Student: The target is a DUF1801 domain-containing protein from Alteromonadales.

Target sequence: MTNTHLLTASWDHYPSAAKAYLLALTQLIYEVASEQQFGEVAASLKWGQVSFTVKGGSSVRLDWTINAPEQVALYFICHTRLVDTFKQLYGEQLILQGNRAIILPLTQPIPINILRHSIKLTFSYQRIKHLPLLGC

Starting minibinder: MSREELFKEISKIFYLIRGGLDFLEEELQHFVDSGKYGEEDRKLFRELLREVAEAQEIAMRARKKMIKYFQ

Folding the sequences together gives this model.
Amino acid sequence: MTNTHLLTASWDHYPSAAKAYLLALTQLIYEVASEQQFGEVAASLKWGQVSFTVKGGSSVRLDWTINAPEQVALYFICHTRLVDTFKQLYGEQLILQGNRAIILPLTQPIPINILRHSIKLTFSYQRIKHLPLLGC
Amino acid sequence: MSREELFKEISKIFYLIRGGLDFLEEELQHFVDSGKYGEEDRKLFRELLREVAEAQEIAMRARKKMIKYFQ
Repeated sequence: MTNTHLLTASWDHYPSAAKAYLLALTQLIYEVASEQQFGEVAASLKWGQVSFTVKGGSSVRLDWTINAPEQVALYFICHTRLVDTFKQLYGEQLILQGNRAIILPLTQPIPINILRHSIKLTFSYQRIKHLPLLGC
Repeated sequence: MSREELFKEISKIFYLIRGGLDFLEEELQHFVDSGKYGEEDRKLFRELLREVAEAQEIAMRARKKMIKYFQ
């Protein structure tokens, strides 16, 4: 993807803590894709939000909103049942919004190991979509 | 139903529609890329991908109108 910097520039008007958190999540997404050899991460705008996917995967979107200024969110396509799987695996350790989002308070460190696994599942989606709990 | 409750209800429906269109897009793209389908099928999938993109644009405009109404 040749325009990732241009897409994440849409975060320049966010509070600096929110932007820093979203950039750290972006780095984590690229690290997981590289380490797991998912191939090129495709970045785009979906519904006005920065979205990341790989061939054979589903997508994750990252954003911050003025309506919940002390947090950021990772959004997943609800029809994949990814968030339902995260709830079974990590529901006591994550704040989840419905079947579509992981909520991360800006005052808390990124839960690195949980999110690395969540991203791995998301980018594996087409291979695992038919398995109970997406293979977990 | 209050104005805030109405906004939340309509927003929930928009999120479901957005999710459905994104899901269809990703499945169709996988079908194109999977190597499991012949050229005639892939031609259909690409046509459907174009129509999904148009539907996403329309949904985005509708959401913009909804947000403006409730601002």

Tutor: All the structures and outcomes we discuss are predictions, with no binding measurements behind them.

Student: The first candidate changes the binder's Phe23 to Ser. This ring on helix 1 rests against the target's Ile77, His79, Thr80 and Tyr125. What happens?

Tutor: The calculation disfavors it. Serine makes a hydrogen bond to His79 but reaches none of the others. That bond probably cannot repay the loss of a broad nonpolar contact, and the starting design stays the parent.

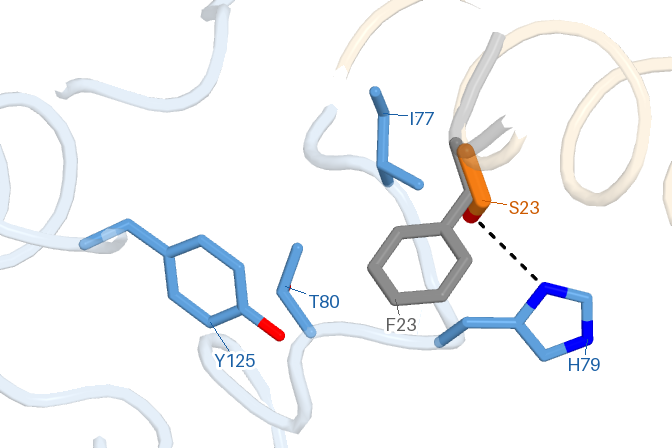
Phe23 to Ser beside target Ile77, His79, Thr80 and Tyr125, with the old side chain gray, the new one orange and the target's residues blue. Each close-up shows one of several predicted models, with close polar atoms joined by dashes; only those that persist from model to model count as bonds in the text.

Student: What about Glu27 to Lys, Asp33 to Lys, Glu54 to Ser and Ile67 to Asp? Glu27 hydrogen-bonds to the target's Gln126 and forms a salt bridge with Lys129, while Asp33 touches its Lys55. The other two, on helix 2, have no stable target contact.

Tutor: This set is strongly disfavored. Lys27 puts positive charge near Lys129, and Lys33 only grazes Lys55. Repulsion is a plausible cause, though replacing nonpolar Ile67 with a charge could also unsettle the binder's fold.

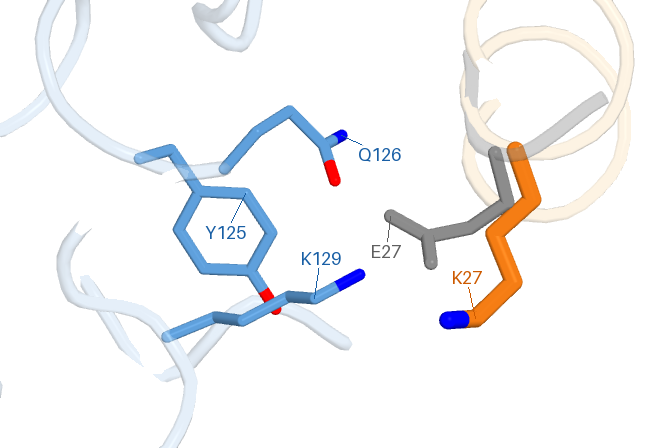
Glu27 to Lys near target Tyr125, Gln126 and Lys129.

Student: Next come Leu16 to Val, Asp22 to Ser, Glu26 to Asn and His30 to Asn. On the target, Leu16 brushes Cys78 and His79, and His30 meets Gln126. Asp22 hydrogen-bonds to Trp47 and touches Ile77. Glu26 also touches Ile77, and hydrogen-bonds to Ser58 and Ser59, including the Ser59 backbone.

Tutor: The calculation heavily disfavors them and finds no reliable binding arrangement. Carboxylates are good hydrogen-bond acceptors, so shorter, neutral replacements at 22 and 26 may fail to hold these target loops.

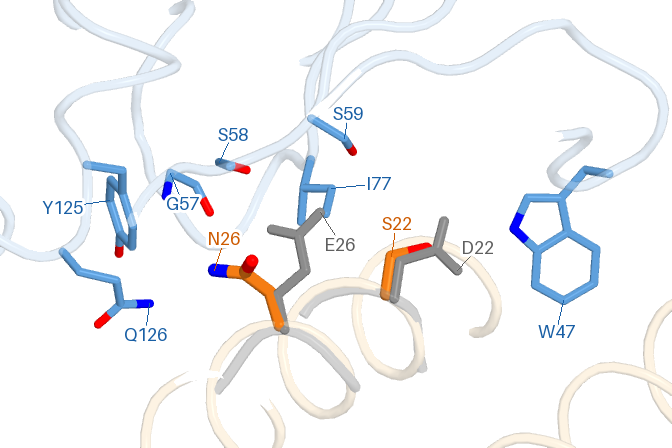
Glu26 to Asn and Asp22 to Ser, overlaid on the parent's pose near target Trp47, Ser58, Ser59 and Ile77.

Student: Suppose we take Arg18 to Tyr, Phe23 to Trp, Glu25 to Pro and Met60 to Gly. Arg18 and Met60 lie against the target's Trp47, with Arg18 also near its positive Arg61. Phe23 covers the Ile77 patch, and Glu25 pairs with the target's Lys46.

Tutor: That is strongly disfavored too, with no dependable placement of the binder. Proline and glycine both tend to weaken helices, and tryptophan may crowd the patch, but their effects cannot be separated.

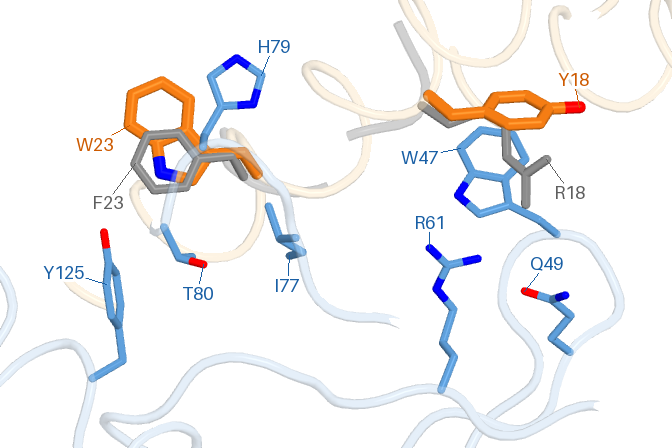
Phe23 to Trp and Arg18 to Tyr with target Trp47, Arg61, Ile77, His79 and Tyr125.

Student: And Arg18 to Gln, Leu21 to Met, Phe23 to Lys and His30 to Gly? Leu21 only skims the target's Trp47, while the others contact Trp47, the Ile77 patch and Gln126, respectively.

Tutor: It is disfavored by a wide margin. Gln18 and Met21 meet Trp47, and Lys23 touches Ile77 and His79 and hydrogen-bonds to Tyr125, but Gly30 loses contact. The binder's Tyr15 gains a hydrogen bond to the target's Arg100, while Glu26 loses its bonds to Ser59 and Glu27 its bond to Gln126. Losing the ring and loosening that network are likely costs.

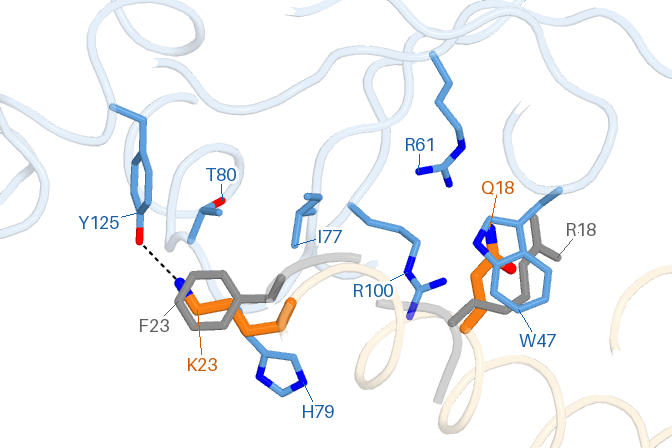
Phe23 to Lys and Arg18 to Gln with target Trp47, Arg61, Ile77, His79 and Tyr125.

Student: What does Met60 to Ile do alone? The methionine reaches from helix 2 to the target's Trp47.

Tutor: The calculation is indifferent, so the parent stays. Isoleucine also rests on Trp47, suggesting that another nonpolar side chain serves about as well.

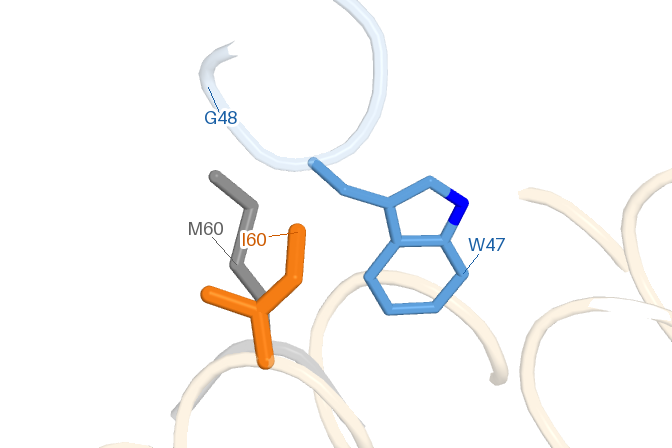
Met60 to Ile beside target Trp47 and Gly48.

Student: Consider Gly20 to Tyr, Asp22 to Ser, Glu26 to His and Ala59 to Met. Gly20 lightly touches the target's His79, Asp22 and Ala59 contact Trp47, and Glu26 holds Ser58 and Ser59.

Tutor: They are sharply disfavored, and the binder's position becomes uncertain. Both carboxylates are gone again, although added bulk at 20 and 59 could also obstruct the fit.

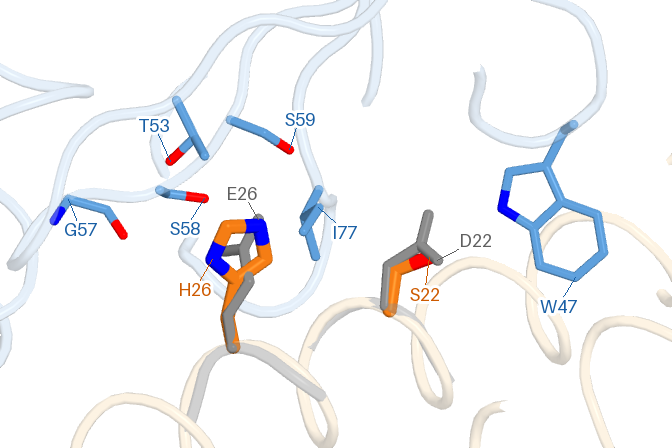
Glu26 to His and Asp22 to Ser, overlaid on the parent's pose near target Trp47, Ser58, Ser59 and Ile77.

Student: How about Gly19 to Asp? This helix 1 glycine makes only glancing contact with the target's Ile77 and His79.

Tutor: The calculation favors it, and this candidate becomes the parent. Asp19 nestles against Ile77 and Cys78 and hydrogen-bonds to the backbone of Cys78 and His79. It probably fills a vacant space while supplying acceptors for backbone NH groups at the start of a short target helix.

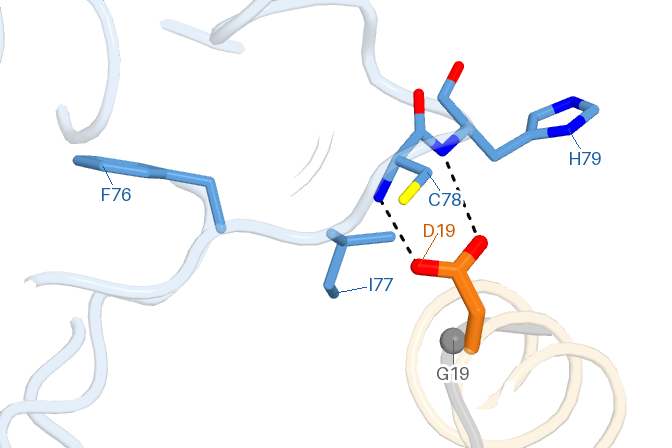
Gly19 to Asp beside target Phe76, Ile77, Cys78 and His79.

Student: Now Leu16 to Asp. In this parent, the leucine has no lasting contact with the target.

Tutor: It is neither favored nor disfavored, and is not kept. Asp16 just brushes the target's Arg100, perhaps too loosely for the opposite charges to matter much.

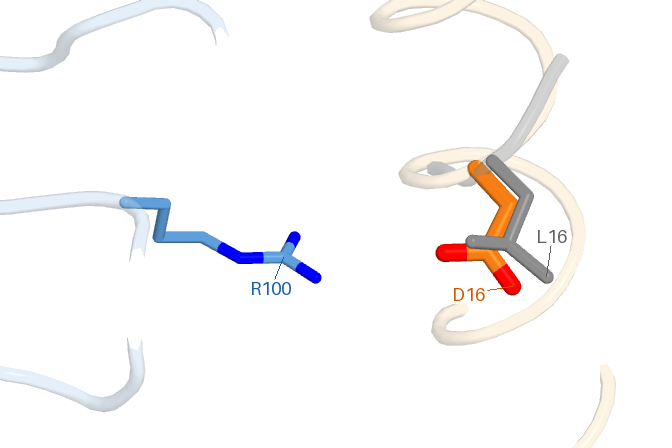
Leu16 to Asp near target Arg100.

Student: And Lys12 to Glu, at another helix 1 position without a regular target partner?

Tutor: This also comes out level, leaving the parent unchanged. Glu12 does form a salt bridge with the target's Arg100. Exposed ion pairs compete with water, which may explain why it brings no clear gain.

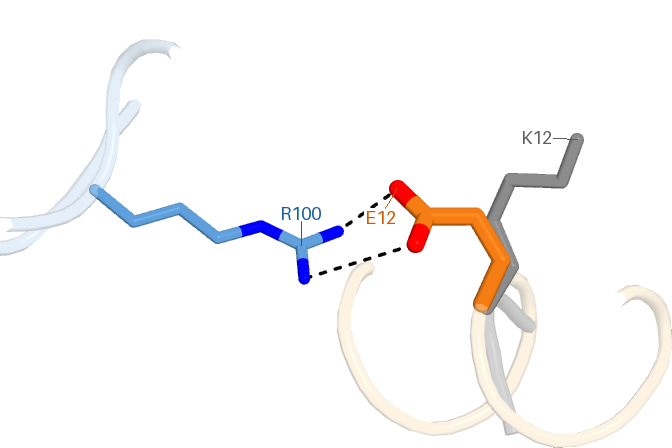
Lys12 to Glu near target Arg100.

Student: Take Tyr15 to Met, Arg18 to Tyr, Glu27 to Ser and Met60 to Tyr. Tyr15 now contacts the target's Cys78 and Arg100, Arg18 and Met60 flank Trp47, and Glu27 engages Gln126 and Lys129.

Tutor: The calculation sees little difference, and the parent is retained. Met15 hardly reaches Arg100, and Ser27 loses its partners. Both new tyrosines lie against Trp47, Tyr60 also reaches the target's Gly48, and the binder's Leu21 closes in on Trp47. Gains there may offset the losses, or the lost contacts may matter little.

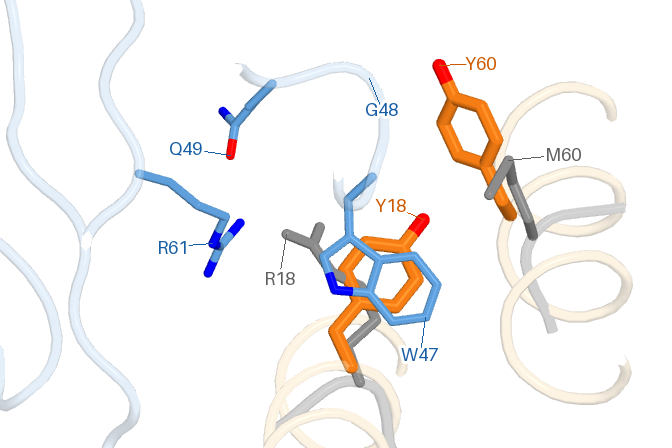
Arg18 to Tyr and Met60 to Tyr around target Trp47, Gly48, Gln49 and Arg61.

Student: What of Tyr15 to Phe, Asp22 to Gly, Glu26 to Val and Glu27 to Asp? Their main target partners are, in order, Arg100, Trp47, the Ser58 loop and Lys129.

Tutor: These are strongly disfavored, and the binder docks differently. Phe15 moves to the target's Tyr14, Trp64, Thr65 and Ile66. The Gly22 backbone bonds to Arg61, Val26 touches Ile77, and Asp27 pairs with Arg100. The shift suggests that the acids at 22 and 26 help set the original alignment.

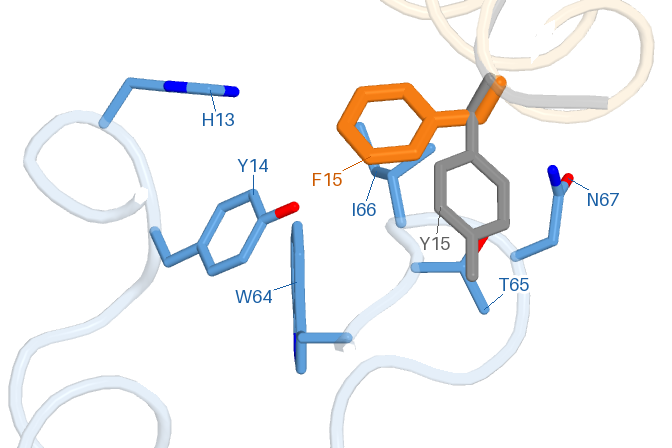
Tyr15 to Phe near target Tyr14, Trp64, Thr65 and Ile66, with the parent overlaid on the new pose.

Student: Then there is Asp22 to Met, Phe23 to Tyr, Glu26 to Arg and Glu27 to Asn. The original residues span the target from Trp47 across Ile77 and the serines to Lys129.

Tutor: The calculation disfavors this severely and yields no trustworthy complex. Methionine and arginine cannot accept hydrogen bonds as carboxylates do. Every candidate so far that replaces both Asp22 and Glu26 loses the original pose, though always with other changes present.

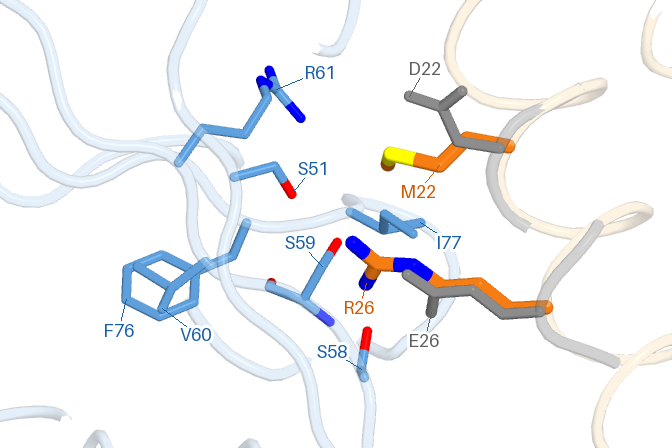
Glu26 to Arg and Asp22 to Met, overlaid on the parent's pose near target Ser58, Ser59, Arg61 and Ile77.

Student: What if Lys12 to Glu and Leu16 to Asp join His30 to Asp and Arg63 to Glu? Of the old residues, only His30 consistently touches the target, at Gln126.

Tutor: The combination is favored, and all four changes enter the new parent. Glu12 pairs with the target's Arg100, Asp16 grazes it, Asp30 stays against Gln126, and Glu63 on helix 2 has no stable partner. Added negative charge probably suits this lysine- and arginine-rich surface. The first two changes were neutral separately, and none can take sole credit.

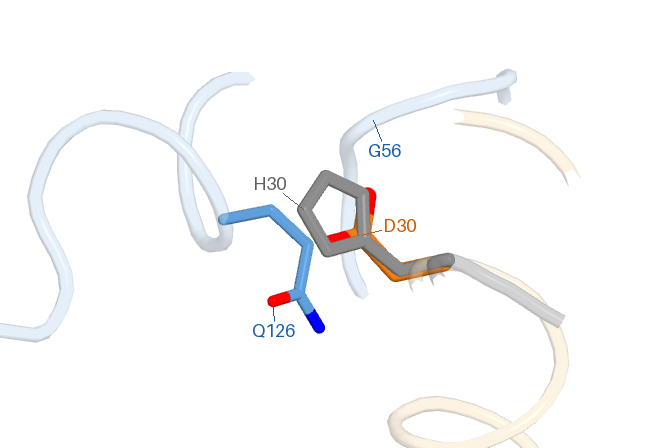
His30 to Asp beside target Gly56 and Gln126.

Student: How does Asp30 to Ile fare, given that the aspartate sits against the target's Gln126?

Tutor: It is disfavored, so Asp30 stays. Isoleucine still touches Gln126, but the binder's Asp33 loses contact with the target's Lys55. This polar edge seems to suit an acid better than a branched nonpolar group.

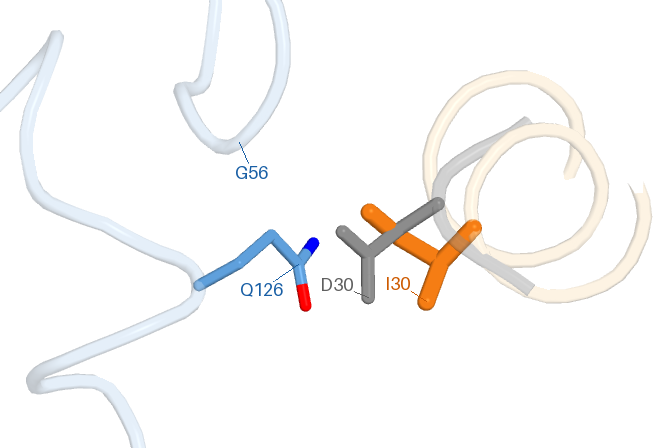
Asp30 to Ile beside target Gly56 and Gln126.

Student: Next are Glu12 to Met, Phe23 to Leu, Glu25 to Pro and Ala59 to Leu. The glutamates pair with the target's Arg100 and Lys46, Phe23 covers the Ile77 patch, and Ala59 meets Trp47.

Tutor: The calculation strongly disfavors the group. Both salt bridges vanish, and Leu23 keeps Ile77 and His79 but misses Thr80 and Tyr125. Leu59 and Leu21 contact Trp47, apparently without making up for those losses or for a proline within helix 1.

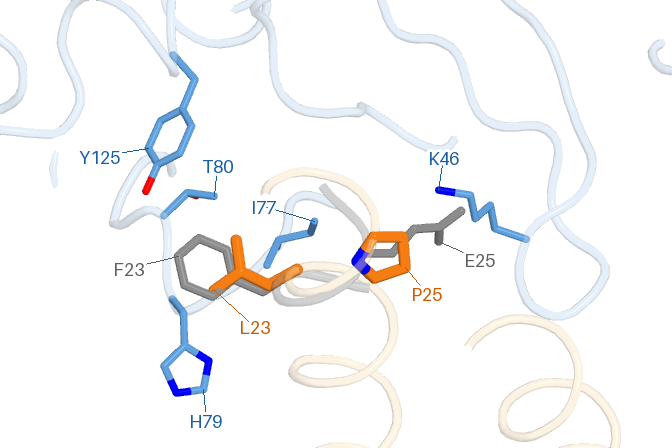
Phe23 to Leu and Glu25 to Pro with target Lys46, Ile77, His79, Thr80 and Tyr125.

Student: And Tyr15 to Gln, where the tyrosine leans on the target's Arg100?

Tutor: It is effectively a tie, and the parent stands. Gln15 keeps that contact and adds a hydrogen bond involving backbone. Asp19 trades its hydrogen bonds to His79 for salt bridges with the target's Arg61 and Arg100, so the exchanges may roughly cancel.

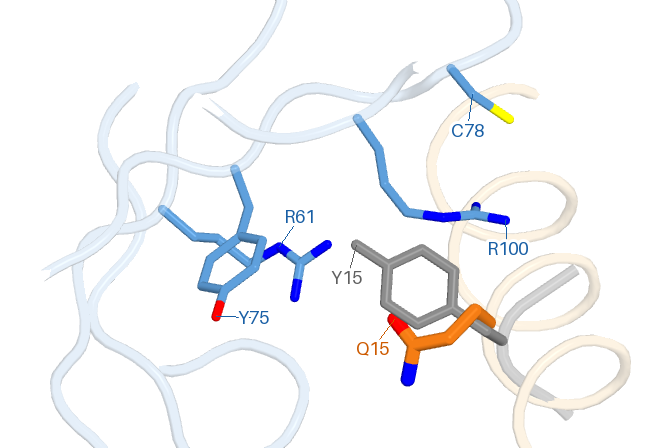
Tyr15 to Gln near target Arg61, Tyr75, Cys78 and Arg100.

Student: What about Asp16 to Pro, Arg18 to Gln, Asp19 to Gly and Asp30 to His? On the target, Asp16 skims Arg100, Arg18 contacts Trp47, Asp19 bonds to Cys78 and His79, and Asp30 meets Gln126.

Tutor: This candidate is disfavored. Gln18 and His30 keep their partners, Pro16 and Gly19 only brush the region around His79, and Glu12 loses its salt bridge. Losing Asp19 probably contributes, given its benefit alone, but proline and the reduced negative charge may too.

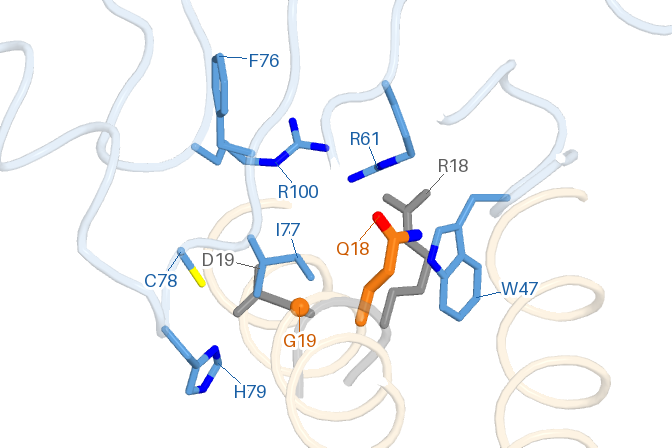
Asp19 to Gly and Arg18 to Gln with target Trp47, Arg61, Ile77, Cys78 and His79.

Student: Which design comes out best overall?

Tutor: The parent carrying Lys12 to Glu, Leu16 to Asp, Gly19 to Asp, His30 to Asp and Arg63 to Glu. The calculation favors it strongly over the start and models its interface with confidence.

Its sequence is: MSREELFKEISEIFYDIRDGLDFLEEELQDFVDSGKYGEEDRKLFRELLREVAEAQEIAMRAEKKMIKYFQ

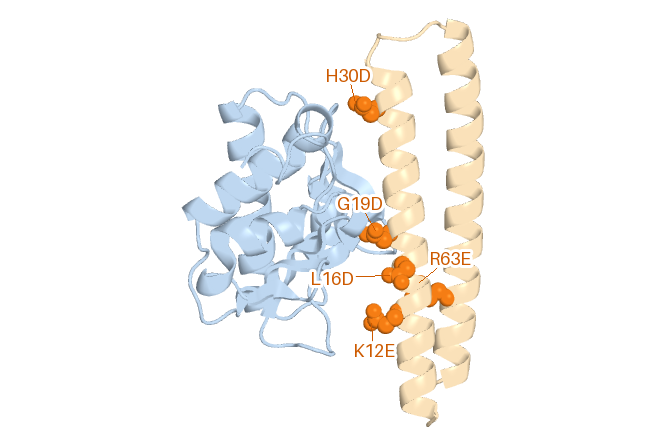
The final complex, with the target pale blue, the binder pale orange and side chains that differ from the start as orange spheres.

Student: So what does this target want from a binder?

Tutor: The predictions favor an acidic helix 1 with Phe23 spread across the target's Ile77, His79, Thr80 and Tyr125. Around that ring, they favor Asp19 for the backbone of Cys78 and His79, Asp22 for Trp47, and Glu26 for Ser58 and Ser59, although the last two are never changed separately.

At the edges, acids at binder positions 12, 25 and 27 meet the target's Arg100, Lys46 and Lys129, and appear more useful collectively than singly. Position 30 prefers aspartate to isoleucine. The target's Trp47 is surrounded by binder positions 18, 56, 59 and 60, with methionine or isoleucine suiting 60, while position 15 accepts tyrosine or glutamine.

The predictions argue against shrinking Phe23 or replacing Asp22 and Glu26 together. More tentatively, since these changes come only in groups, they discourage positive charge facing the target's lysines and proline within helix 1.